# Mutating a minibinder against L-dopachrome isomerase

A tryptophan in a loop near the end of the chain marks this site on L-dopachrome isomerase from Cyanidiaceae. The site also includes two phenylalanines, several charged side chains and the N-terminal methionine.

Target sequence: MPAFTIKCNVELSKEKATALCKEASKVMADILGKPESFVTVTYEVPLAMTWDGNEEPAAVCMLLSLGTSSPEHNVKVSAKVAELLRKHCGVQPSRYYVEFVDPPRSDLGWNGRTFA

Starting minibinder, 94 residues: NERLRRIVEAFKEFAAEAYWQVESSDFSPASRKLLLKIFSEFSKPYMELRDKVNAGEVSEKEARKLIKELRKIKKKIKKELKKAKKELARRLAQ

Every structure and every effect on binding described here was computed rather than measured. Each trial mutated the reference, meaning the best binder up to that point.

## Trial 1: tyrosine in place of Ser40

With tyrosine in place of Ser40, the binder was predicted to bind more weakly than the reference. The serine, in helix 2, had only grazed target Gly33, Lys34 and Pro35. Tyrosine reached target Ala29 and hydrogen-bonded to Asp30, but binder Arg32 lost its bond to the backbone of target Leu66. Accommodating the ring may have shifted the helix.

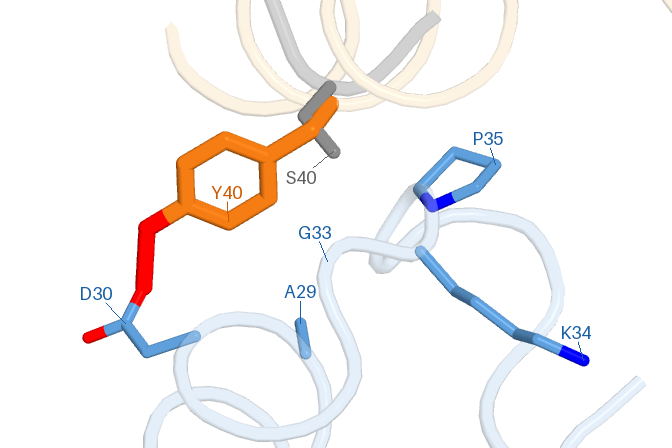
Tyrosine (orange) in place of Ser40 (gray), with target Ala29, Asp30 and Gly33 to Pro35 (blue). In every panel, a dashed line is a polar contact in that particular model; only those that persist from model to model count as bonds in the text.

## Trial 2: tyrosines in place of Glu23 and Arg32, proline in place of Phe39

This variant was predicted to be strongly affinity-lowering. In the reference, Glu23 formed a salt bridge with target Lys34, Arg32 bonded to target Leu66, and Phe39 rested on target Pro35. No reliable pose emerged for the variant. Losing the salt bridge and putting proline inside helix 2 were both plausible causes.

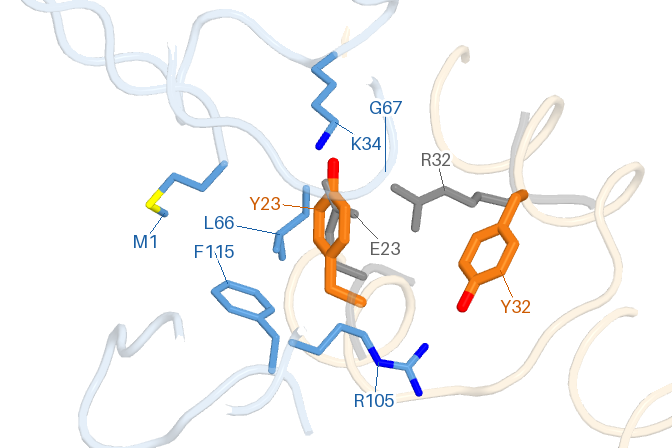
Tyrosines in place of Glu23 and Arg32, overlaid on the earlier pose near target Lys34, Leu66 and Phe115.

## Trial 3: leucine in place of Tyr19, serine in place of Asp26, lysine in place of Leu36

Modelled binding strength was far lower than for the reference. Tyr19, in helix 1, had bonded to the backbone of target Met1 and touched Pro35 and Phe38. The loop residue Asp26 had paired with target Arg105, while Leu36 skimmed target Lys34. The variant could not be placed with confidence, so lost bonds and repulsion between lysines remained only possible explanations.

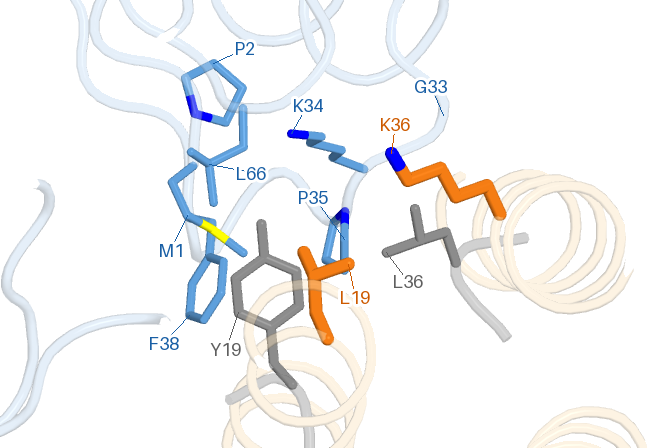
Leucine in place of Tyr19 and lysine in place of Leu36, with target Met1, Lys34, Pro35 and Phe38.

## Trial 4: leucine in place of Phe39

With leucine in place of Phe39, the binder was predicted to bind far more strongly, and it became the reference. Both side chains lay against target Pro35, so that contact did not explain the gain. Binder Tyr19, however, now reached target Trp110 and Phe115, suggesting that a smaller hydrophobic residue in helix 2 let helix 1 settle differently.

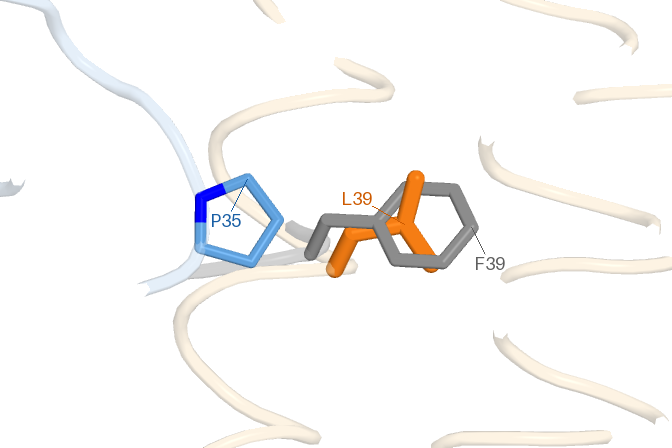
Leucine in place of Phe39, with target Pro35.

## Trial 5: phenylalanine in place of Trp20, histidine in place of Phe42

The pair was computed to be affinity-lowering. Trp20, in helix 1, had nestled against target Trp110, Arg113 and Phe115 and hydrogen-bonded to the Thr114 backbone. Phenylalanine kept the packing but, lacking a ring NH, lost the bond. Binder Tyr19 also lost its new contacts. Position 42 made no lasting target contact, though an effect on the fold could not be excluded.

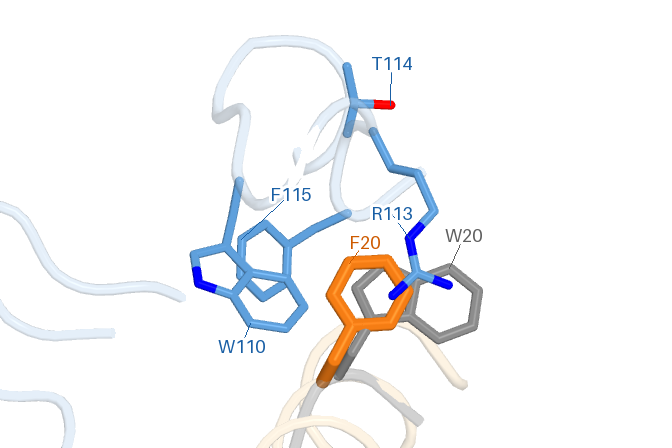
Phenylalanine in place of Trp20, with target Trp110, Arg113, Thr114 and Phe115.

## Trial 6: aspartate in place of Glu23

Predicted binding with aspartate in place of Glu23 fell far below the reference. The shorter acid kept the salt bridge to target Lys34 and the contact with Phe115, and added Leu66. Binder Tyr19 gained a bond to target Lys34 but left Trp110 and Phe115. Holding the bridge with less reach may have pulled helix 1 out of position.

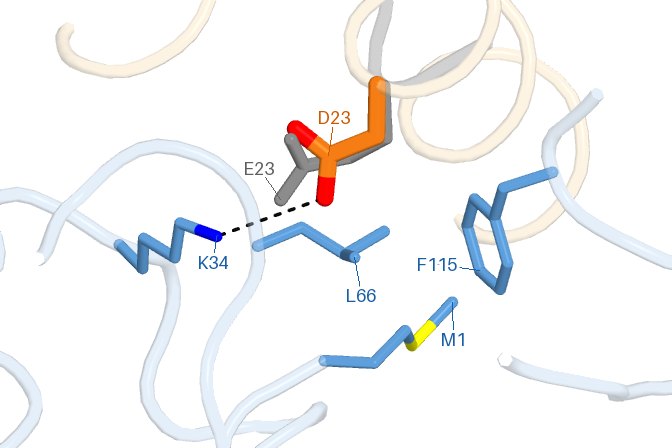
Aspartate in place of Glu23, with target Lys34, Leu66 and Phe115.

## Trial 7: alanine in place of Trp20, tryptophan in place of Tyr46

This binder was expected to bind more weakly than the reference. Alanine touched only target Trp110, giving up Arg113, Phe115 and the bond to Thr114. In helix 2, the new tryptophan met target Ser37 more fully than tyrosine had, which apparently did not compensate.

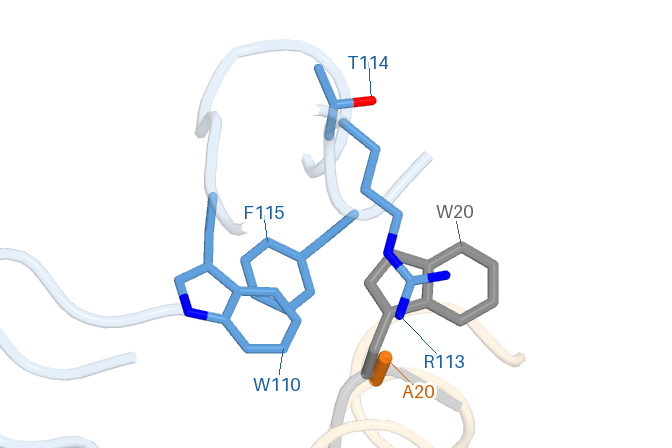
Alanine in place of Trp20, with target Trp110 and Arg113 to Phe115.

## Trial 8: methionine in place of Ser40, glutamine in place of Arg64

The variant was modelled as roughly affinity-preserving, and the reference stayed. Flexible methionine lay along target Gly33, Lys34 and Pro35, which serine had scarcely reached, yet the pair brought no net gain. Position 64, in helix 3, had no steady target contact with either side chain.

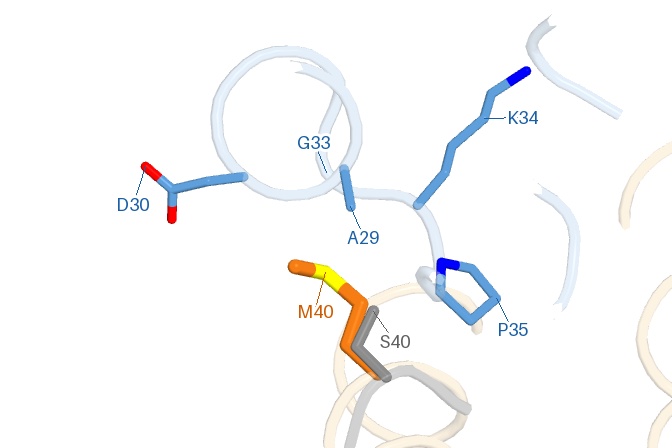
Methionine in place of Ser40, with target Gly33, Lys34 and Pro35.

## Trial 9: threonine in place of Ser43

Computed binding with threonine in place of Ser43 was weaker than for the reference. The serine, in helix 2, had touched target Pro35 and bonded to both the backbone and side chain of Ser37. Threonine kept the side-chain bond but lost the backbone bond and Pro35. Its extra methyl group probably crowded a close approach.

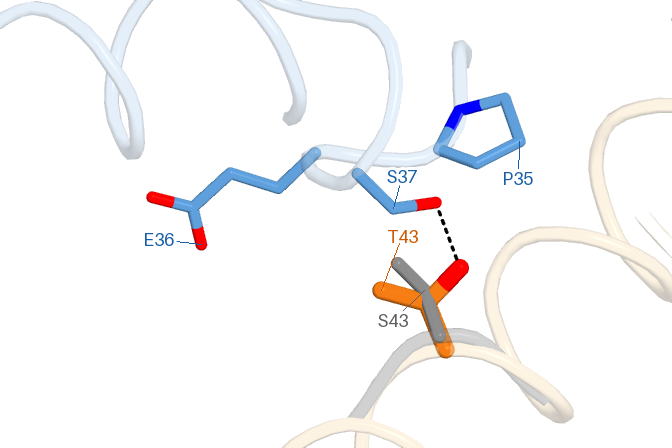
Threonine in place of Ser43, with target Pro35, Glu36 and Ser37.

## Trial 10: tyrosine in place of Lys12, isoleucine in place of Val58

This binder was predicted to bind more strongly, and both mutations entered the reference. Lys12, in helix 1, had made no steady target contact, whereas tyrosine leaned on target Phe38, as binder Ala16 now did too. Loop position 58 stayed off the interface. Aromatic packing was the likelier cause, although neither mutation was tried alone.

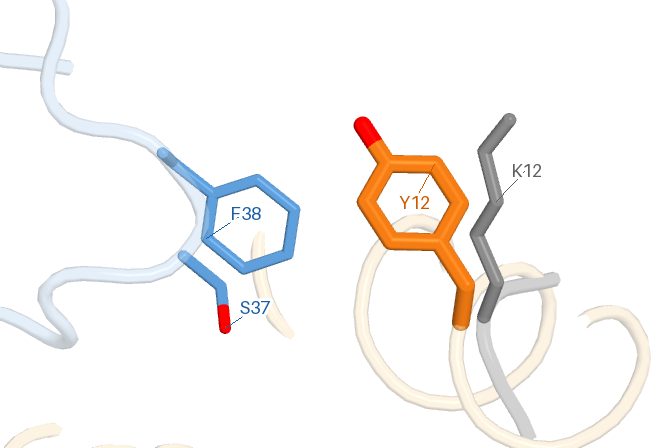
Tyrosine in place of Lys12, with target Ser37 and Phe38.

## Trial 11: methionine in place of Leu36

Methionine in place of Leu36 was predicted to leave affinity about the same and was not kept. Both hydrophobic side chains merely brushed target Gly33, Lys34 and Pro35. Binder Tyr19 regained target Phe115 while binder Ser40 lost a bond to the target's Lys34 backbone, perhaps an even trade.

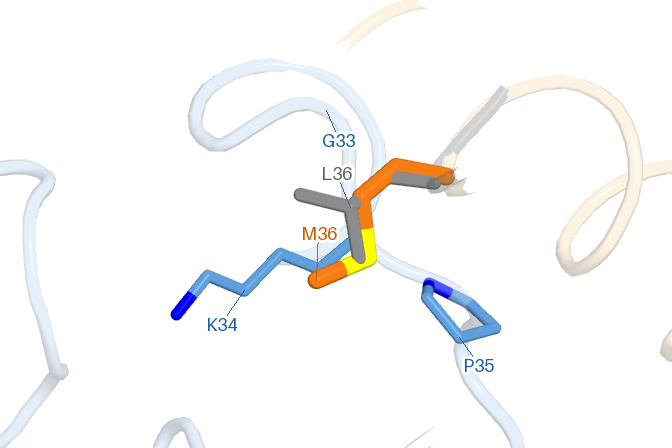
Methionine in place of Leu36, with target Gly33, Lys34 and Pro35.

## Trial 12: methionine in place of Tyr19, aspartate in place of Trp20, leucine in place of Ser43

Modelled binding strength was far below that of the reference. All three positions kept some packing but lost their hydrogen bonds, to target Met1, Thr114 and Ser37 respectively. Aspartate also gave up target Phe115, and its new salt bridge with Arg113 was apparently too little in exchange.

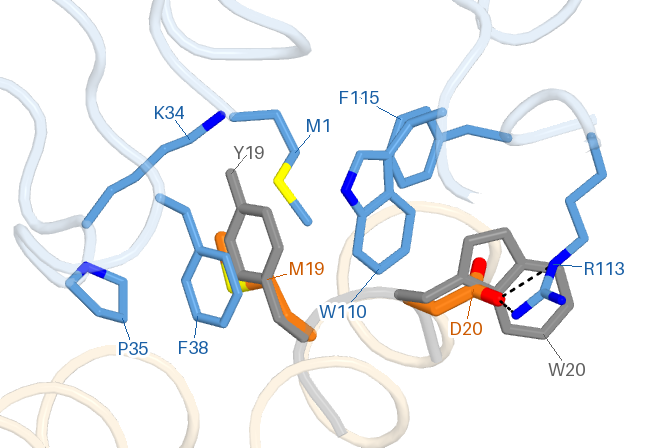
Methionine in place of Tyr19 and aspartate in place of Trp20, with target Met1, Phe38, Trp110 and Arg113.

## Trial 13: prolines in place of Ala16 and Leu36, leucine in place of Arg32

This binder was predicted to bind far more weakly than the reference. Ala16 had touched target Phe38 and Trp110, Arg32 had bonded to target Leu66, and Leu36 had made only glancing contacts. No dependable pose was found. Proline lacks the backbone NH that a helix needs, so both interface helices may have been distorted.

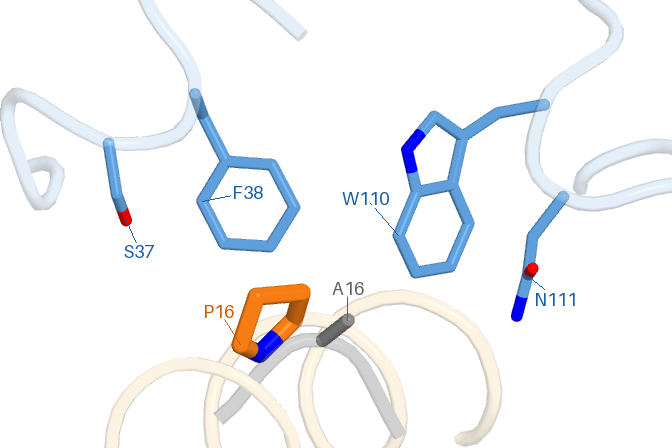
Proline in place of Ala16, with target Phe38 and Trp110.

## Trial 14: arginine in place of Ser24, alanine in place of Leu36, asparagine in place of Leu39

The combination was computed to be sharply affinity-lowering. Arginine, in helix 1, kept serine's contact with target Phe115 and bonded to the Ala116 backbone. Alanine settled against target Lys34 and Pro35, and asparagine still met Pro35. However, binder Tyr12 and Ala16 both left target Phe38. Removing two leucines may have loosened the packing between the binder's helices.

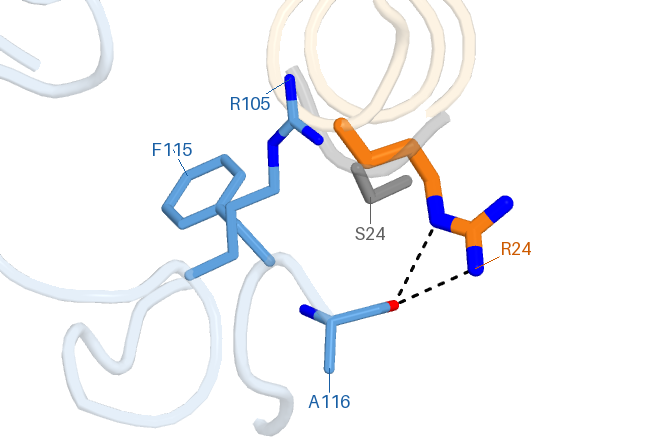
Arginine in place of Ser24, with target Arg105, Phe115 and Ala116.

## Trial 15: tyrosine in place of Ala16, methionine in place of Ser40, aspartate in place of Ser43

Predicted binding strength rose above the reference, and all three mutations were carried forward. Tyrosine kept alanine's contacts with target Phe38 and Trp110 and added a bond to the Met1 backbone. Methionine traded serine's backbone bond to target Lys34 for packing along Gly33 to Pro35. Aspartate kept both bonds to target Ser37 and added one to the Glu36 backbone, plausibly because a carboxylate suits the free NH groups at the start of a helix. No single mutation could be credited.

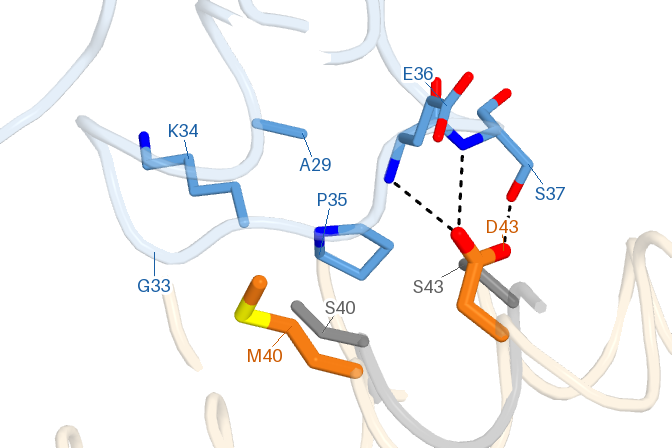
Aspartate in place of Ser43 and methionine in place of Ser40, with target Gly33 to Ser37.

## Trial 16: glutamine in place of Leu39, glutamate in place of Asp43, leucine in place of Tyr46

This binder was expected to bind far more weakly than the reference. Glutamate kept aspartate's hydrogen bonds, but position 46 lost target Ser37, and binder Tyr12 and Ala15 lost target Phe38. Position 39 hardly reached target Pro35 before or after, so any harm from its new polarity was probably indirect.

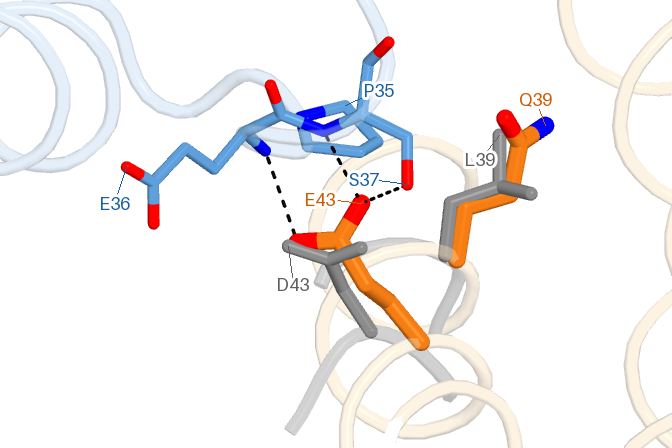
Glutamate in place of Asp43 and glutamine in place of Leu39, with target Pro35, Glu36 and Ser37.

## Trial 17: tryptophan in place of Glu23

Tryptophan in place of Glu23 was modelled as affinity-lowering. The ring spread across target Met1, Lys34, Leu66 to Thr68 and Phe115, but the salt bridge to Lys34 vanished, as did bonds from the binder's backbone to target Arg105. Broader packing seemingly could not replace those polar contacts.

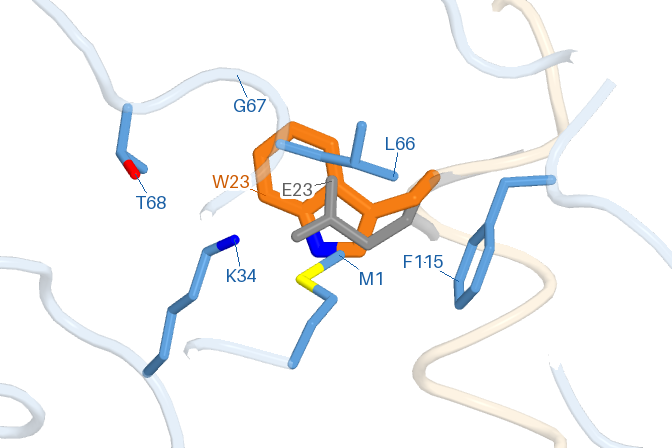
Tryptophan in place of Glu23, with target Met1, Lys34, Leu66 and Phe115.

## The final design

The best design came from trial 15 and was predicted to bind far more strongly than the start, with a confidently modelled interface. Its new residues were Tyr12, Tyr16, Leu39, Met40, Asp43 and Ile58.

Final sequence: NERLRRIVEAFYEFAYEAYWQVESSDFSPASRKLLLKILMEFDKPYMELRDKVNAGEISEKEARKLIKELRKIKKKIKKELKKAKKELARRLAQ

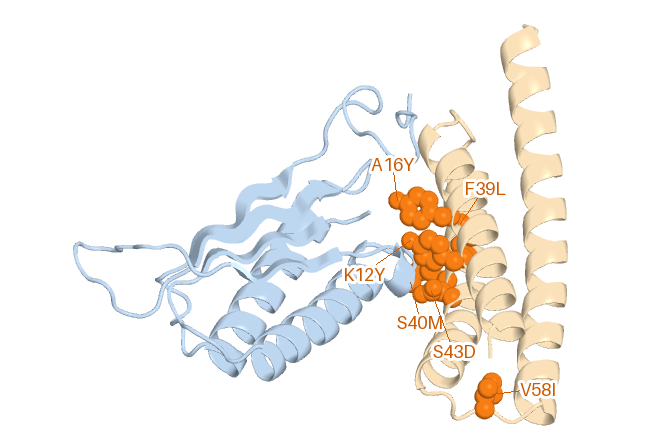
The final complex, with the target pale blue, the binder pale orange and the mutated side chains as orange spheres.

## What this target wants from a binder

On binder helix 1, the predictions favored aromatic side chains, especially those that also hydrogen-bond: tyrosines at 12, 16 and 19 around target Phe38 and Met1, and tryptophan at 20 against target Trp110 and Arg113 to Phe115. Glutamate at 23 suited target Lys34 better than a shorter acid or a large ring, and aspartate at 26 paired with target Arg105.

On helix 2, they favored leucine at 39 and a short, unbranched hydrogen-bonding residue at 43, facing target Glu36 and Ser37. Aspartate there, methionine at 40 and tyrosine at 16 improved the prediction as a set.

They disfavored tyrosine at 40 and threonine at 43, as well as combinations that put proline in a helix, shrank Trp20 or made position 39 polar. Added contacts often failed to improve predicted binding when existing ones were disturbed.